Mutating a minibinder against a ribonuclease P protein

The target is the ribonuclease P protein component from Bacteroidota.

Target sequence: MWIEKTIPIKMNKVSTLNRLKGKELIDALFRKGTVRRSKHLLLKVLEAKESETVLYVGVSVPKRNFKRAVDRNKIKRQLRIALKNAEENIPFSGACMLIYTGRKHPLTSELVEGVKELFGQSNSVD

Starting minibinder, 68 residues: SPSEEREARILEALSRASAEIYAEIRRKGGISNVGGITVTYNPDDLESLIEAAIAVIERLMRRLDEAQ

Predicted structure:
């Protein structure tokens, strides 16, 4: 029987956030990355070796859901705030793209909760 | 739980399908029809390529949710 909330069994990996850049890394992310999701959020993730300490993060808001750039830029800013609020709990390194899939303007608090949920997911749970 | 198992299967299918779709978009260049989804992108513009890939991934996610 697992003790679900006392102390996480996972290693206390602390990854530093940086902006996702470079065609090769983005290409690799989309070719080989796996998908996580939470309400109105999608995360494409390419995990690096455990010795790596940086997570490169991009944010995206689909034009088909928000046609005006001002709206997309506002949501992207909210996504970056949510990432900053979650950065102390990042359990992996590598590259990822955080995608807002909702059709209405979100509250920043909803995005914070969603990002924390995404980062709490792993490929295994003991 | 059956709910958690279903979600894991959806995410695995989406991970596999999204990689295949991205590879197809990259191969065809310009305008692609992938899995009945037509995407248009500028092959010289990485942002355009990413937008096209995300549009397909989002559409697939909705299809997988509806199939449940």

Every structure here, and every verdict on binding, comes from a computed prediction of the interface and not from a measurement.

1. What does L14Y, in the binder's first helix, do to the starting design? Result: It is predicted to weaken binding. The leucine rests against target V35, and the tyrosine keeps that contact while also reaching target R37. The added contact brings no benefit, perhaps because the bulkier, more polar ring fits less well beside the valine. The starting design remains the parent sequence, the best so far and the base for the next mutation.

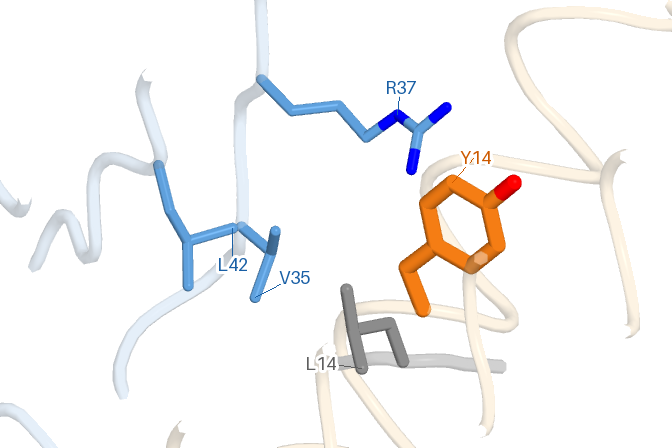
L14Y beside target V35, R37 and L42, with the old side chain in gray, the new one in orange and target residues in blue. Dashes in these pictures mark polar contacts in a single prediction; some don't hold up in repeat predictions, and the text doesn't count them.

2. How does I10L, one turn earlier in the same helix, fare? Result: This variant comes out behind in the prediction. The isoleucine only grazes target R37, and the leucine makes no lasting contact with the target. Neighboring binder L11 also loses its packing against target V35, which suggests that a residue at the rim can influence how its neighbor sits.

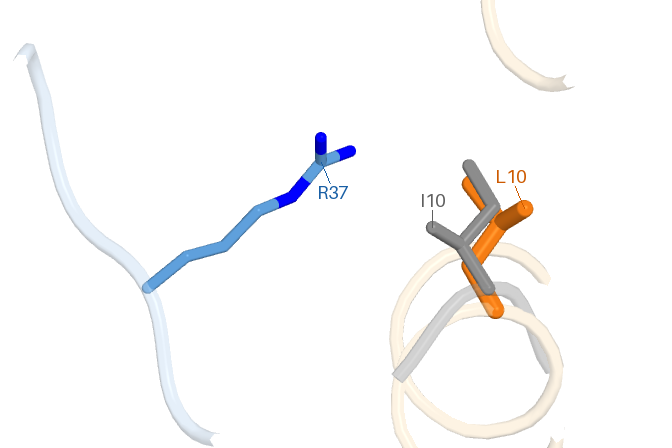
I10L shown with target R37.

3. What happens with I54Y+M61H+R62Y, all in the second helix? Result: Predicted binding is far weaker, and the binder cannot be placed reliably. In the parent sequence, I54 packs against target I99, M61 lies against target R37 and L42, and R62 sits near the like charges of target R64 and R103. Rigid rings may fit this surface poorly, but no single mutation can be blamed.

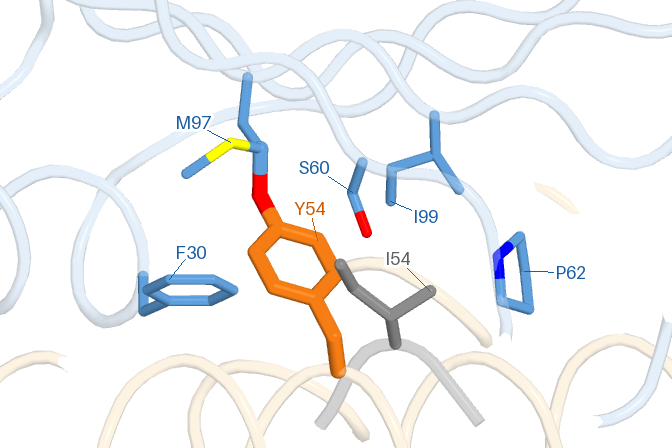
I54Y among target F30, S60, P62, M97 and I99.

4. Where does L11Q+Y22I+M61Y, spanning both helices, land? Result: It falls far behind in the prediction, with no dependable bound arrangement. Three packing residues change together: L11 against target V35, R36 and R37, Y22 against target D27, F30 and R31, and M61 against target R37 and L42. Isoleucine also cannot supply the tyrosine's hydrogen bond to D27. This variant does not separate these effects.

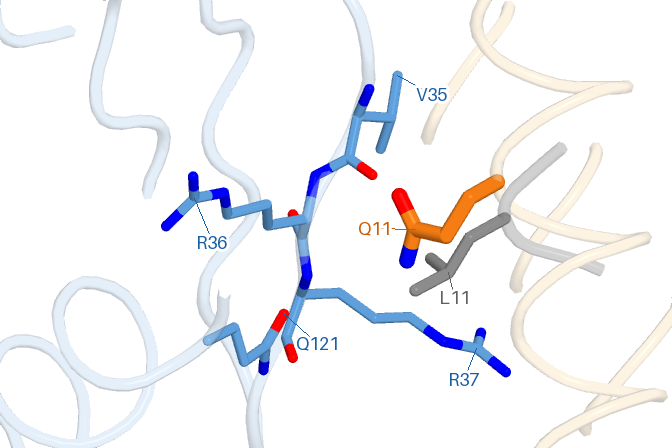
L11Q overlaid on the parent's pose, with target V35, R36, R37 and Q121.

5. What is the effect of E58P in the second helix? Result: It is predicted to weaken binding greatly. The glutamate forms a salt bridge with target R64 and leans on target T101, whereas the proline variant has no trustworthy placement. Proline removes the charge and lacks the backbone amide hydrogen that a helix uses for hydrogen bonding, so a distorted helix is a likely cause.

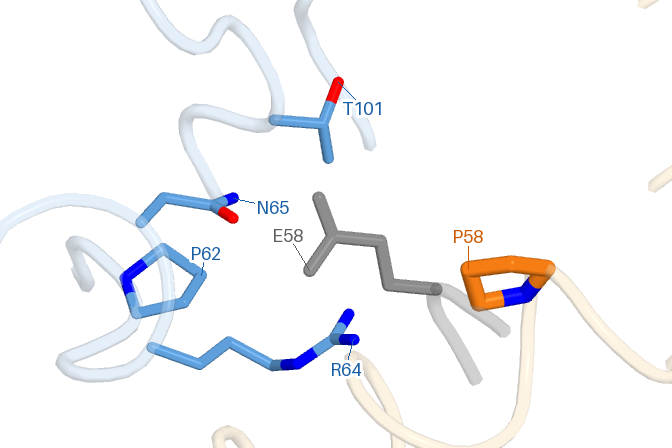
E58P overlaid on the parent's pose, with target P62, R64, N65 and T101.

6. How does the combination I10V+L11V+E58P compare? Result: It also comes out far behind in the prediction, without a reliable complex. The valines shorten I10, which brushes target R37, and L11, which covers target V35, R36 and R37. Since E58P causes a large setback alone, this variant says little about the valines except that they do not rescue it.

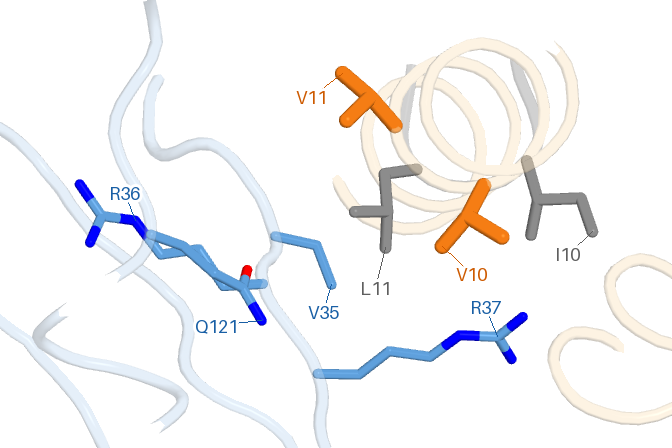
L11V and I10V overlaid on the parent's pose, with target V35, R36, R37 and Q121.

7. What follows from S18E in the first helix? Result: Modelled binding weakens sharply. The serine hydrogen-bonds to target K44, and although glutamate could in principle pair with that lysine, no convincing bound structure emerges. The site may have room for a small polar group but not for a long, charged one.

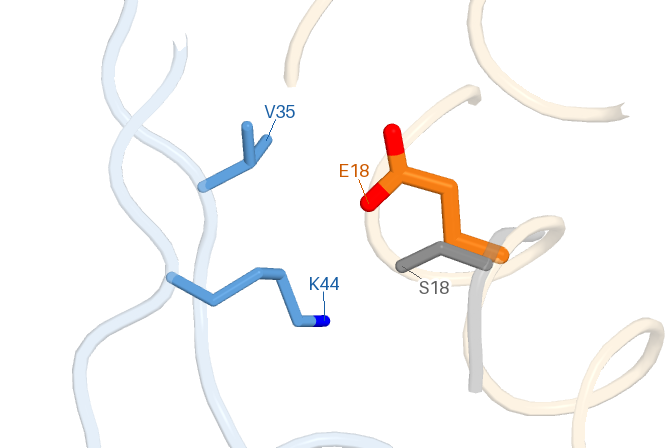
S18E next to target V35 and K44.

8. What does L46Y, near the start of the second helix, change? Result: Predicted binding stays about the same. Tyrosine lies against target K23 and I26 just as leucine does, so this spot appears to accept either an aliphatic or an aromatic side chain. The parent sequence keeps its leucine.

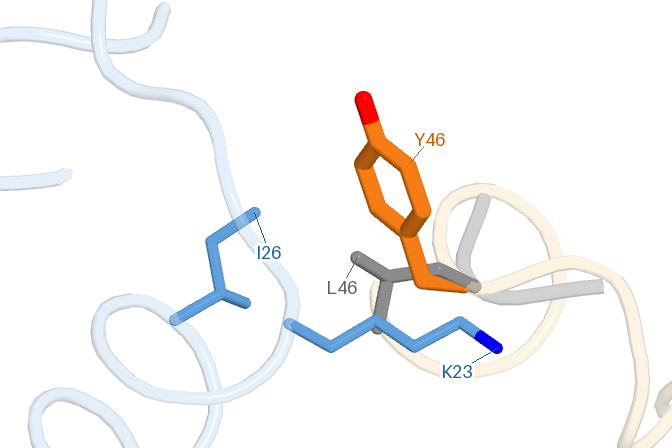
L46Y beside target K23 and I26.

9. How does Y22I fare on its own? Result: It drops far behind in the prediction, and the binder's position becomes uncertain. From the first helix, the tyrosine spreads over target D27, F30 and R31 and hydrogen-bonds to D27. Isoleucine has neither a broad ring nor a side-chain donor, and the loss of one or both probably explains the drop.

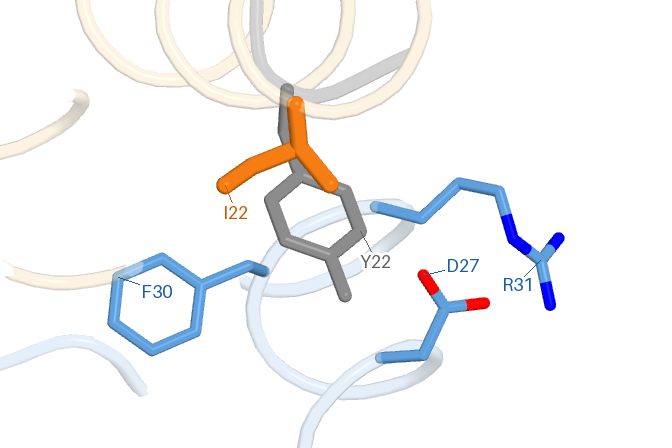
Y22I with target D27, F30 and R31.

10. What comes of S15V in the first helix? Result: The mutation is predicted to weaken binding severely, leaving no well-defined complex. The serine sits against target T34 and hydrogen-bonds to the backbone of target V35, in a strand. Valine has no hydroxyl and adds a branch, so it may crowd the strand while leaving a backbone group without a partner.

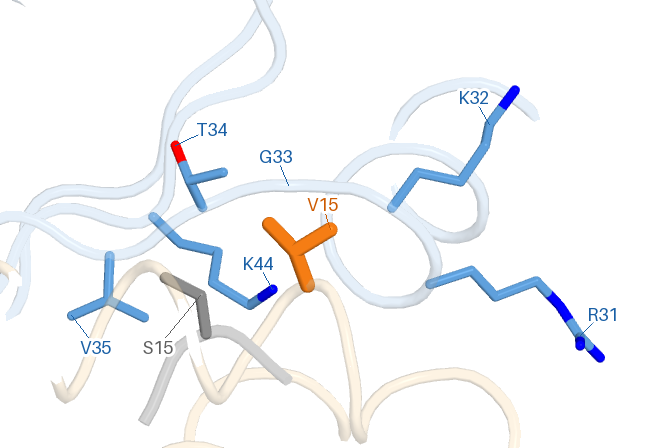
S15V overlaid on the parent's pose, with target R31, G33, T34, V35 and K44.

11. What does Y22W do in the first helix? Result: It is predicted to strengthen binding. Tryptophan keeps the hydrogen bond to target D27 and the packing against D27 and F30, and it trades contact with target R31 for target I26. Binder S18 now also packs against target K44, and binder R26 is no longer close to the like charge of R31. The larger ring plausibly covers the hydrophobic patch better while still offering a hydrogen-bond donor. Y22W joins the parent sequence.

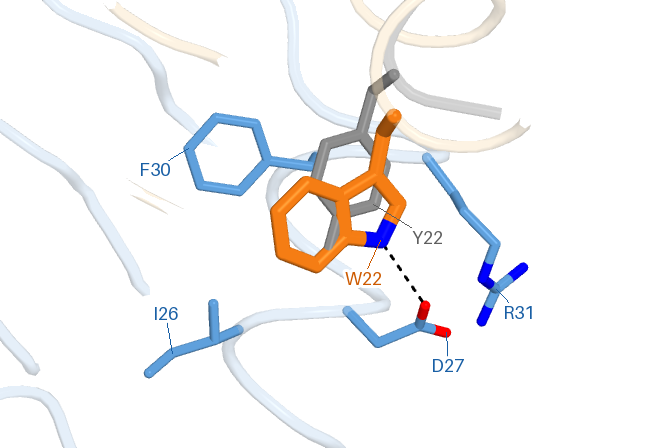
Y22W with target I26, D27, F30 and R31.

12. How does the new parent sequence respond to R62E in the second helix? Result: The variant comes out far behind in the prediction, with no reliable docking. The arginine sits near target R103, so reversing its charge might be expected to replace repulsion with attraction. The contacts do not explain the setback, and R62 stays.

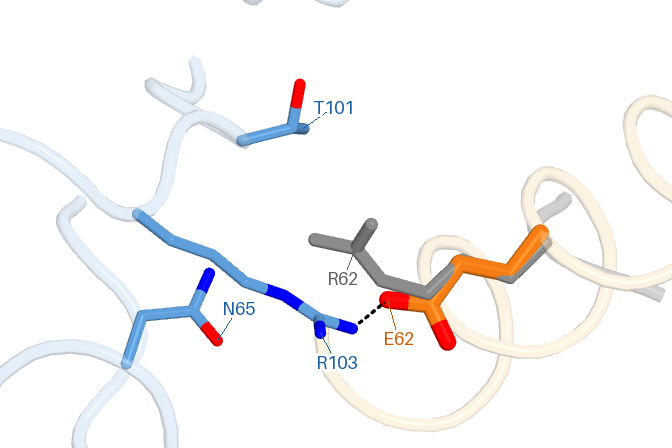
R62E near target N65, T101 and R103.

13. What about L49K, also in the second helix? Result: It comes out ahead in the prediction. Neither leucine nor lysine touches the target consistently, so the effect appears to be indirect. Binder S18 and A19 gain hydrogen bonds to the backbone of target F30, binder I54 takes over from I50 in touching target M97, and binder E51 stops packing against target K63. A small shift in how the helices sit could account for this. L49K is carried forward alongside Y22W.

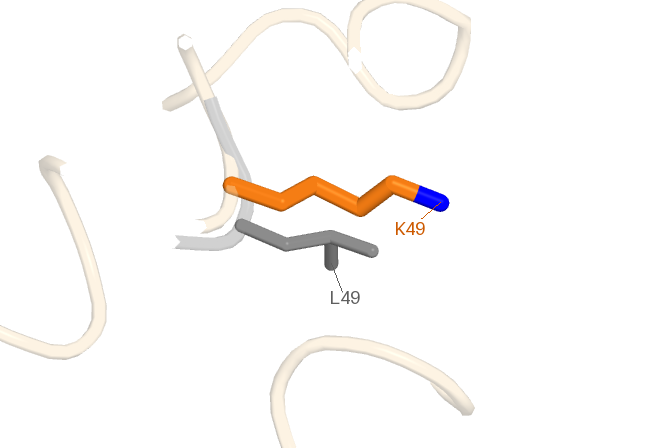
L49K, with no target residue close enough to be drawn.

14. What is the outcome of S18A+L46A+I54Q? Result: Predicted binding is much weaker, and the binder finds no settled position. Alanine at 18 removes the hydroxyl from a residue that hydrogen-bonds to target K44 and the F30 backbone. Alanine at 46 offers less surface to target K23 and I26, and glutamine at 54 brings a polar amide to target F30, M97 and I99. Each could be costly, but their shares are unknown.

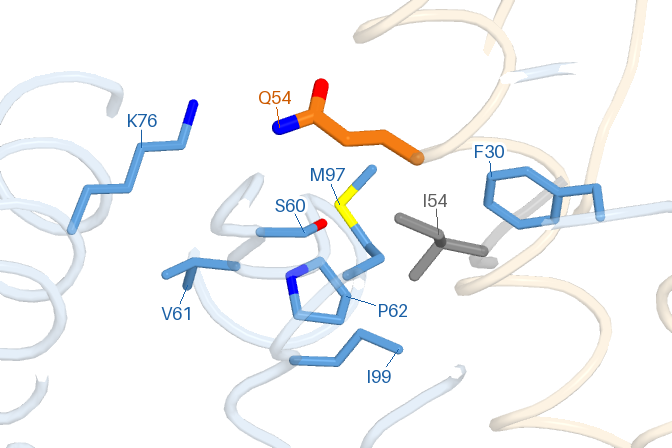
I54Q among target F30, S60, P62, M97 and I99.

15. How does I54V+A55D+E58V, in the middle of the second helix, perform? Result: The set is predicted to strengthen binding. V54 keeps contact with target I99 but gives up F30 and M97, and binder I50 regains M97. D55 forms a salt bridge with target R64, where alanine had no stable contact. E58 had packed against target P62 and T101 and hydrogen-bonded to target N65, while V58 only skims P62, I99 and T101. Binder E51 again packs against target K63, and binder A19 loses its backbone hydrogen bond. The new salt bridge is a plausible source of the gain, but no variant isolates it. All three mutations enter the parent sequence.

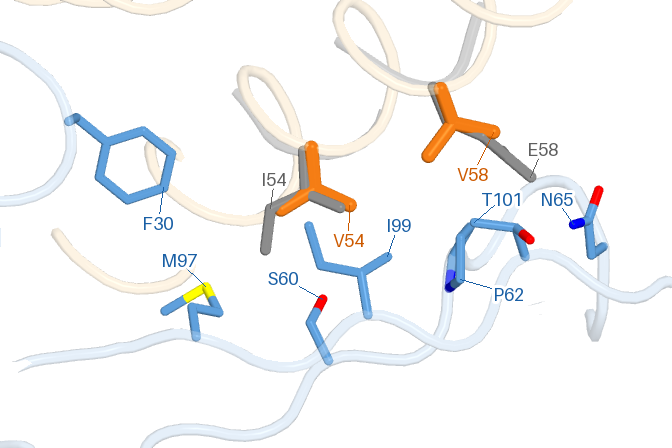
I54V and E58V with target F30, P62, N65, M97, I99 and T101.

16. What does R62E do in this background? Result: It comes out about level in the prediction. The arginine packs against target R103 despite their like charges and hydrogen-bonds to the backbone of target T101. Glutamate forms a salt bridge with R103 instead, but binder D55 trades its bridge to target R64 for contacts with target P62 and K63, and binder M61 leaves target L42. The gains and losses may cancel, and R62 is kept. The contrast with variant 12 shows that a mutation's effect can depend on the rest of the binder.

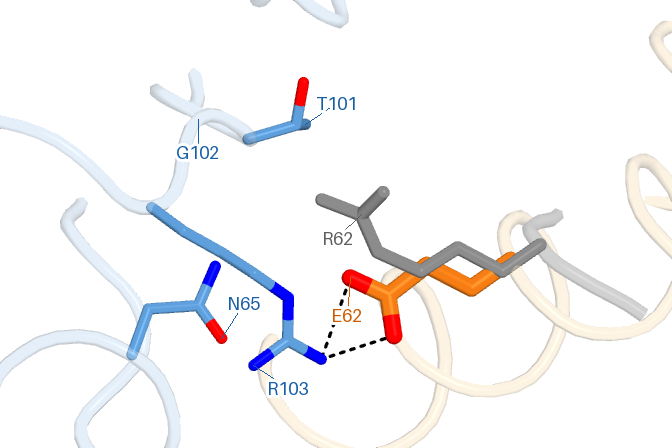
R62E beside target N65, T101, G102 and R103.

17. How does L14I in the first helix compare? Result: Predicted binding is essentially unchanged. Both isomers rest against target V35. Binder L11 loses its packing with target V35 and R36, and binder S15 loses its hydrogen bond to the V35 backbone, while binder V58 gains contact with target P62. The contacts do not show why those losses cost so little. The parent sequence retains L14.

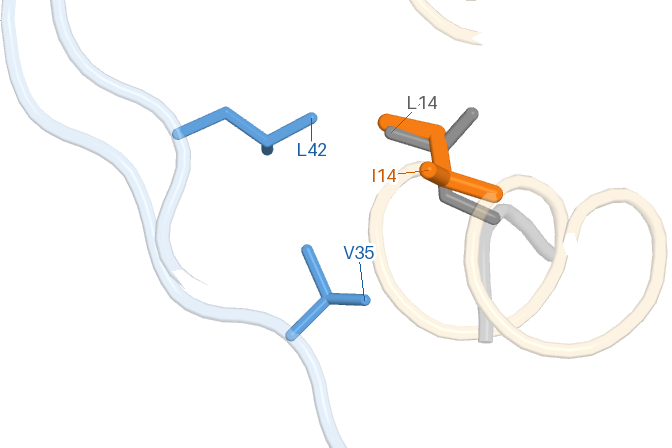
L14I next to target V35 and L42.

18. What happens with E47F, early in the second helix? Result: It is predicted to weaken binding greatly, and no credible complex forms in the model. The glutamate has no persistent target contact, so a lost interaction does not explain this. Replacing a charged side chain with a large hydrophobic ring might disturb the binder's own structure or its approach to the target.

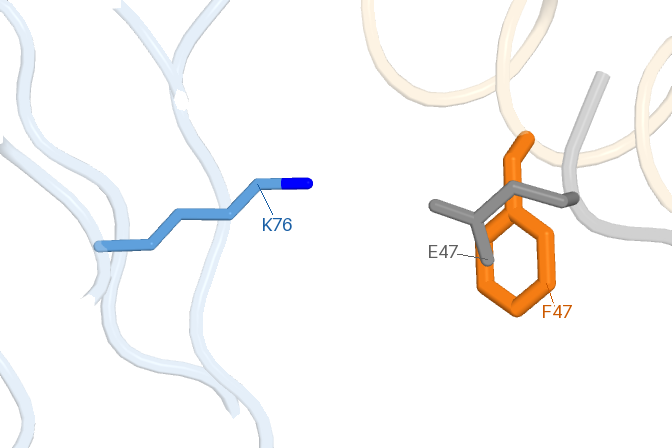
E47F shown with target K76.

19. Where does R26Q+I57M+R59Q, across both helices, leave the design? Result: It roughly ties with the parent sequence in the prediction and is not adopted. Q26 gives up both a salt bridge with target D27 and a like-charge pairing with target R31. M57 touches target F30 as isoleucine does, and Q59 still lies against target R64, now without a positive charge. The backbone of binder T38 gains a hydrogen bond to R64, while binder D55 shifts from R64 to target P62 and K63. Binder E51 and M61 lose packing against target K63 and L42, respectively. Relief of repulsion seems to be offset by lost attractions.

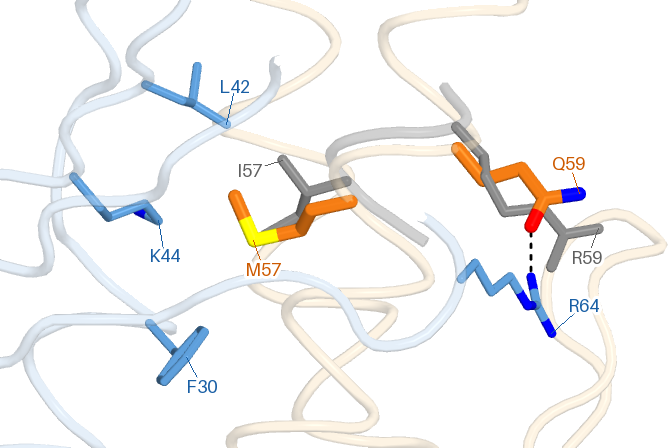
I57M and R59Q with target F30, L42, K44 and R64.

The best design overall is variant 15, which carries Y22W+L49K+I54V+A55D+E58V. It comes out far ahead of the starting design in the prediction, and its interface is modelled with confidence.

Final sequence: SPSEEREARILEALSRASAEIWAEIRRKGGISNVGGITVTYNPDDLESKIEAAVDVIVRLMRRLDEAQ

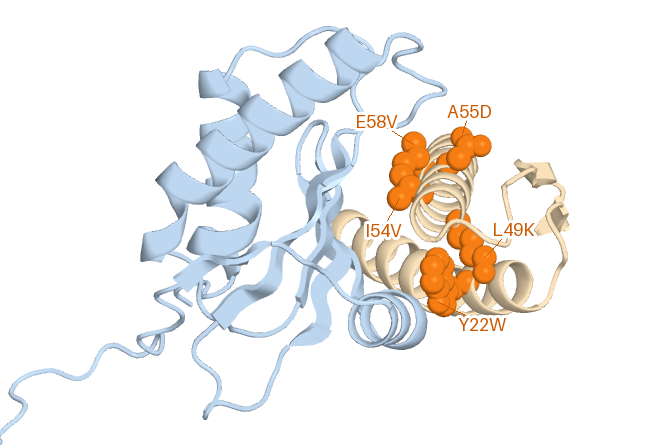
The whole final complex, with the target in pale blue, the binder in pale orange and the side chains that differ from the start as orange spheres.

Against this target, the predictions favor two helices that cover a hydrophobic patch and place acidic side chains near the surrounding basic residues. Binder position 22 does best with a large aromatic that can donate a hydrogen bond, with tryptophan meeting target I26, D27 and F30. Binder I50, A53, V54 and I57 supply compact nonpolar packing across target I26, F30, M97 and I99. Along the target's strands, binder L11, L14 and M61 cover V35, R36, R37 and L42. Small, polar serines are favored at binder positions 15 and 18, where they reach the target backbone and target K44.

Around this center, the favored design pairs binder E7 and D65 with target R37, binder E51 with target K63, binder D55 with target R64, and binder R26 with target D27, although none of these pairs is tested alone. Lysine is preferred to leucine at binder position 49 despite making no steady contact. Position 46 accepts leucine or tyrosine, and position 14 accepts leucine or isoleucine.

The predictions disfavor proline at binder position 58, isoleucine at 22, valine at 15, glutamate at 18 and phenylalanine at 47, and less severely tyrosine at 14 and leucine at 10. Tyrosine or glutamine at 54 and rings at 61 are suspect, though they appear only in combinations. Charge matching alone is an unreliable guide: glutamate at 62 faces a target arginine, yet it is predicted to be neutral in one background and strongly harmful in another.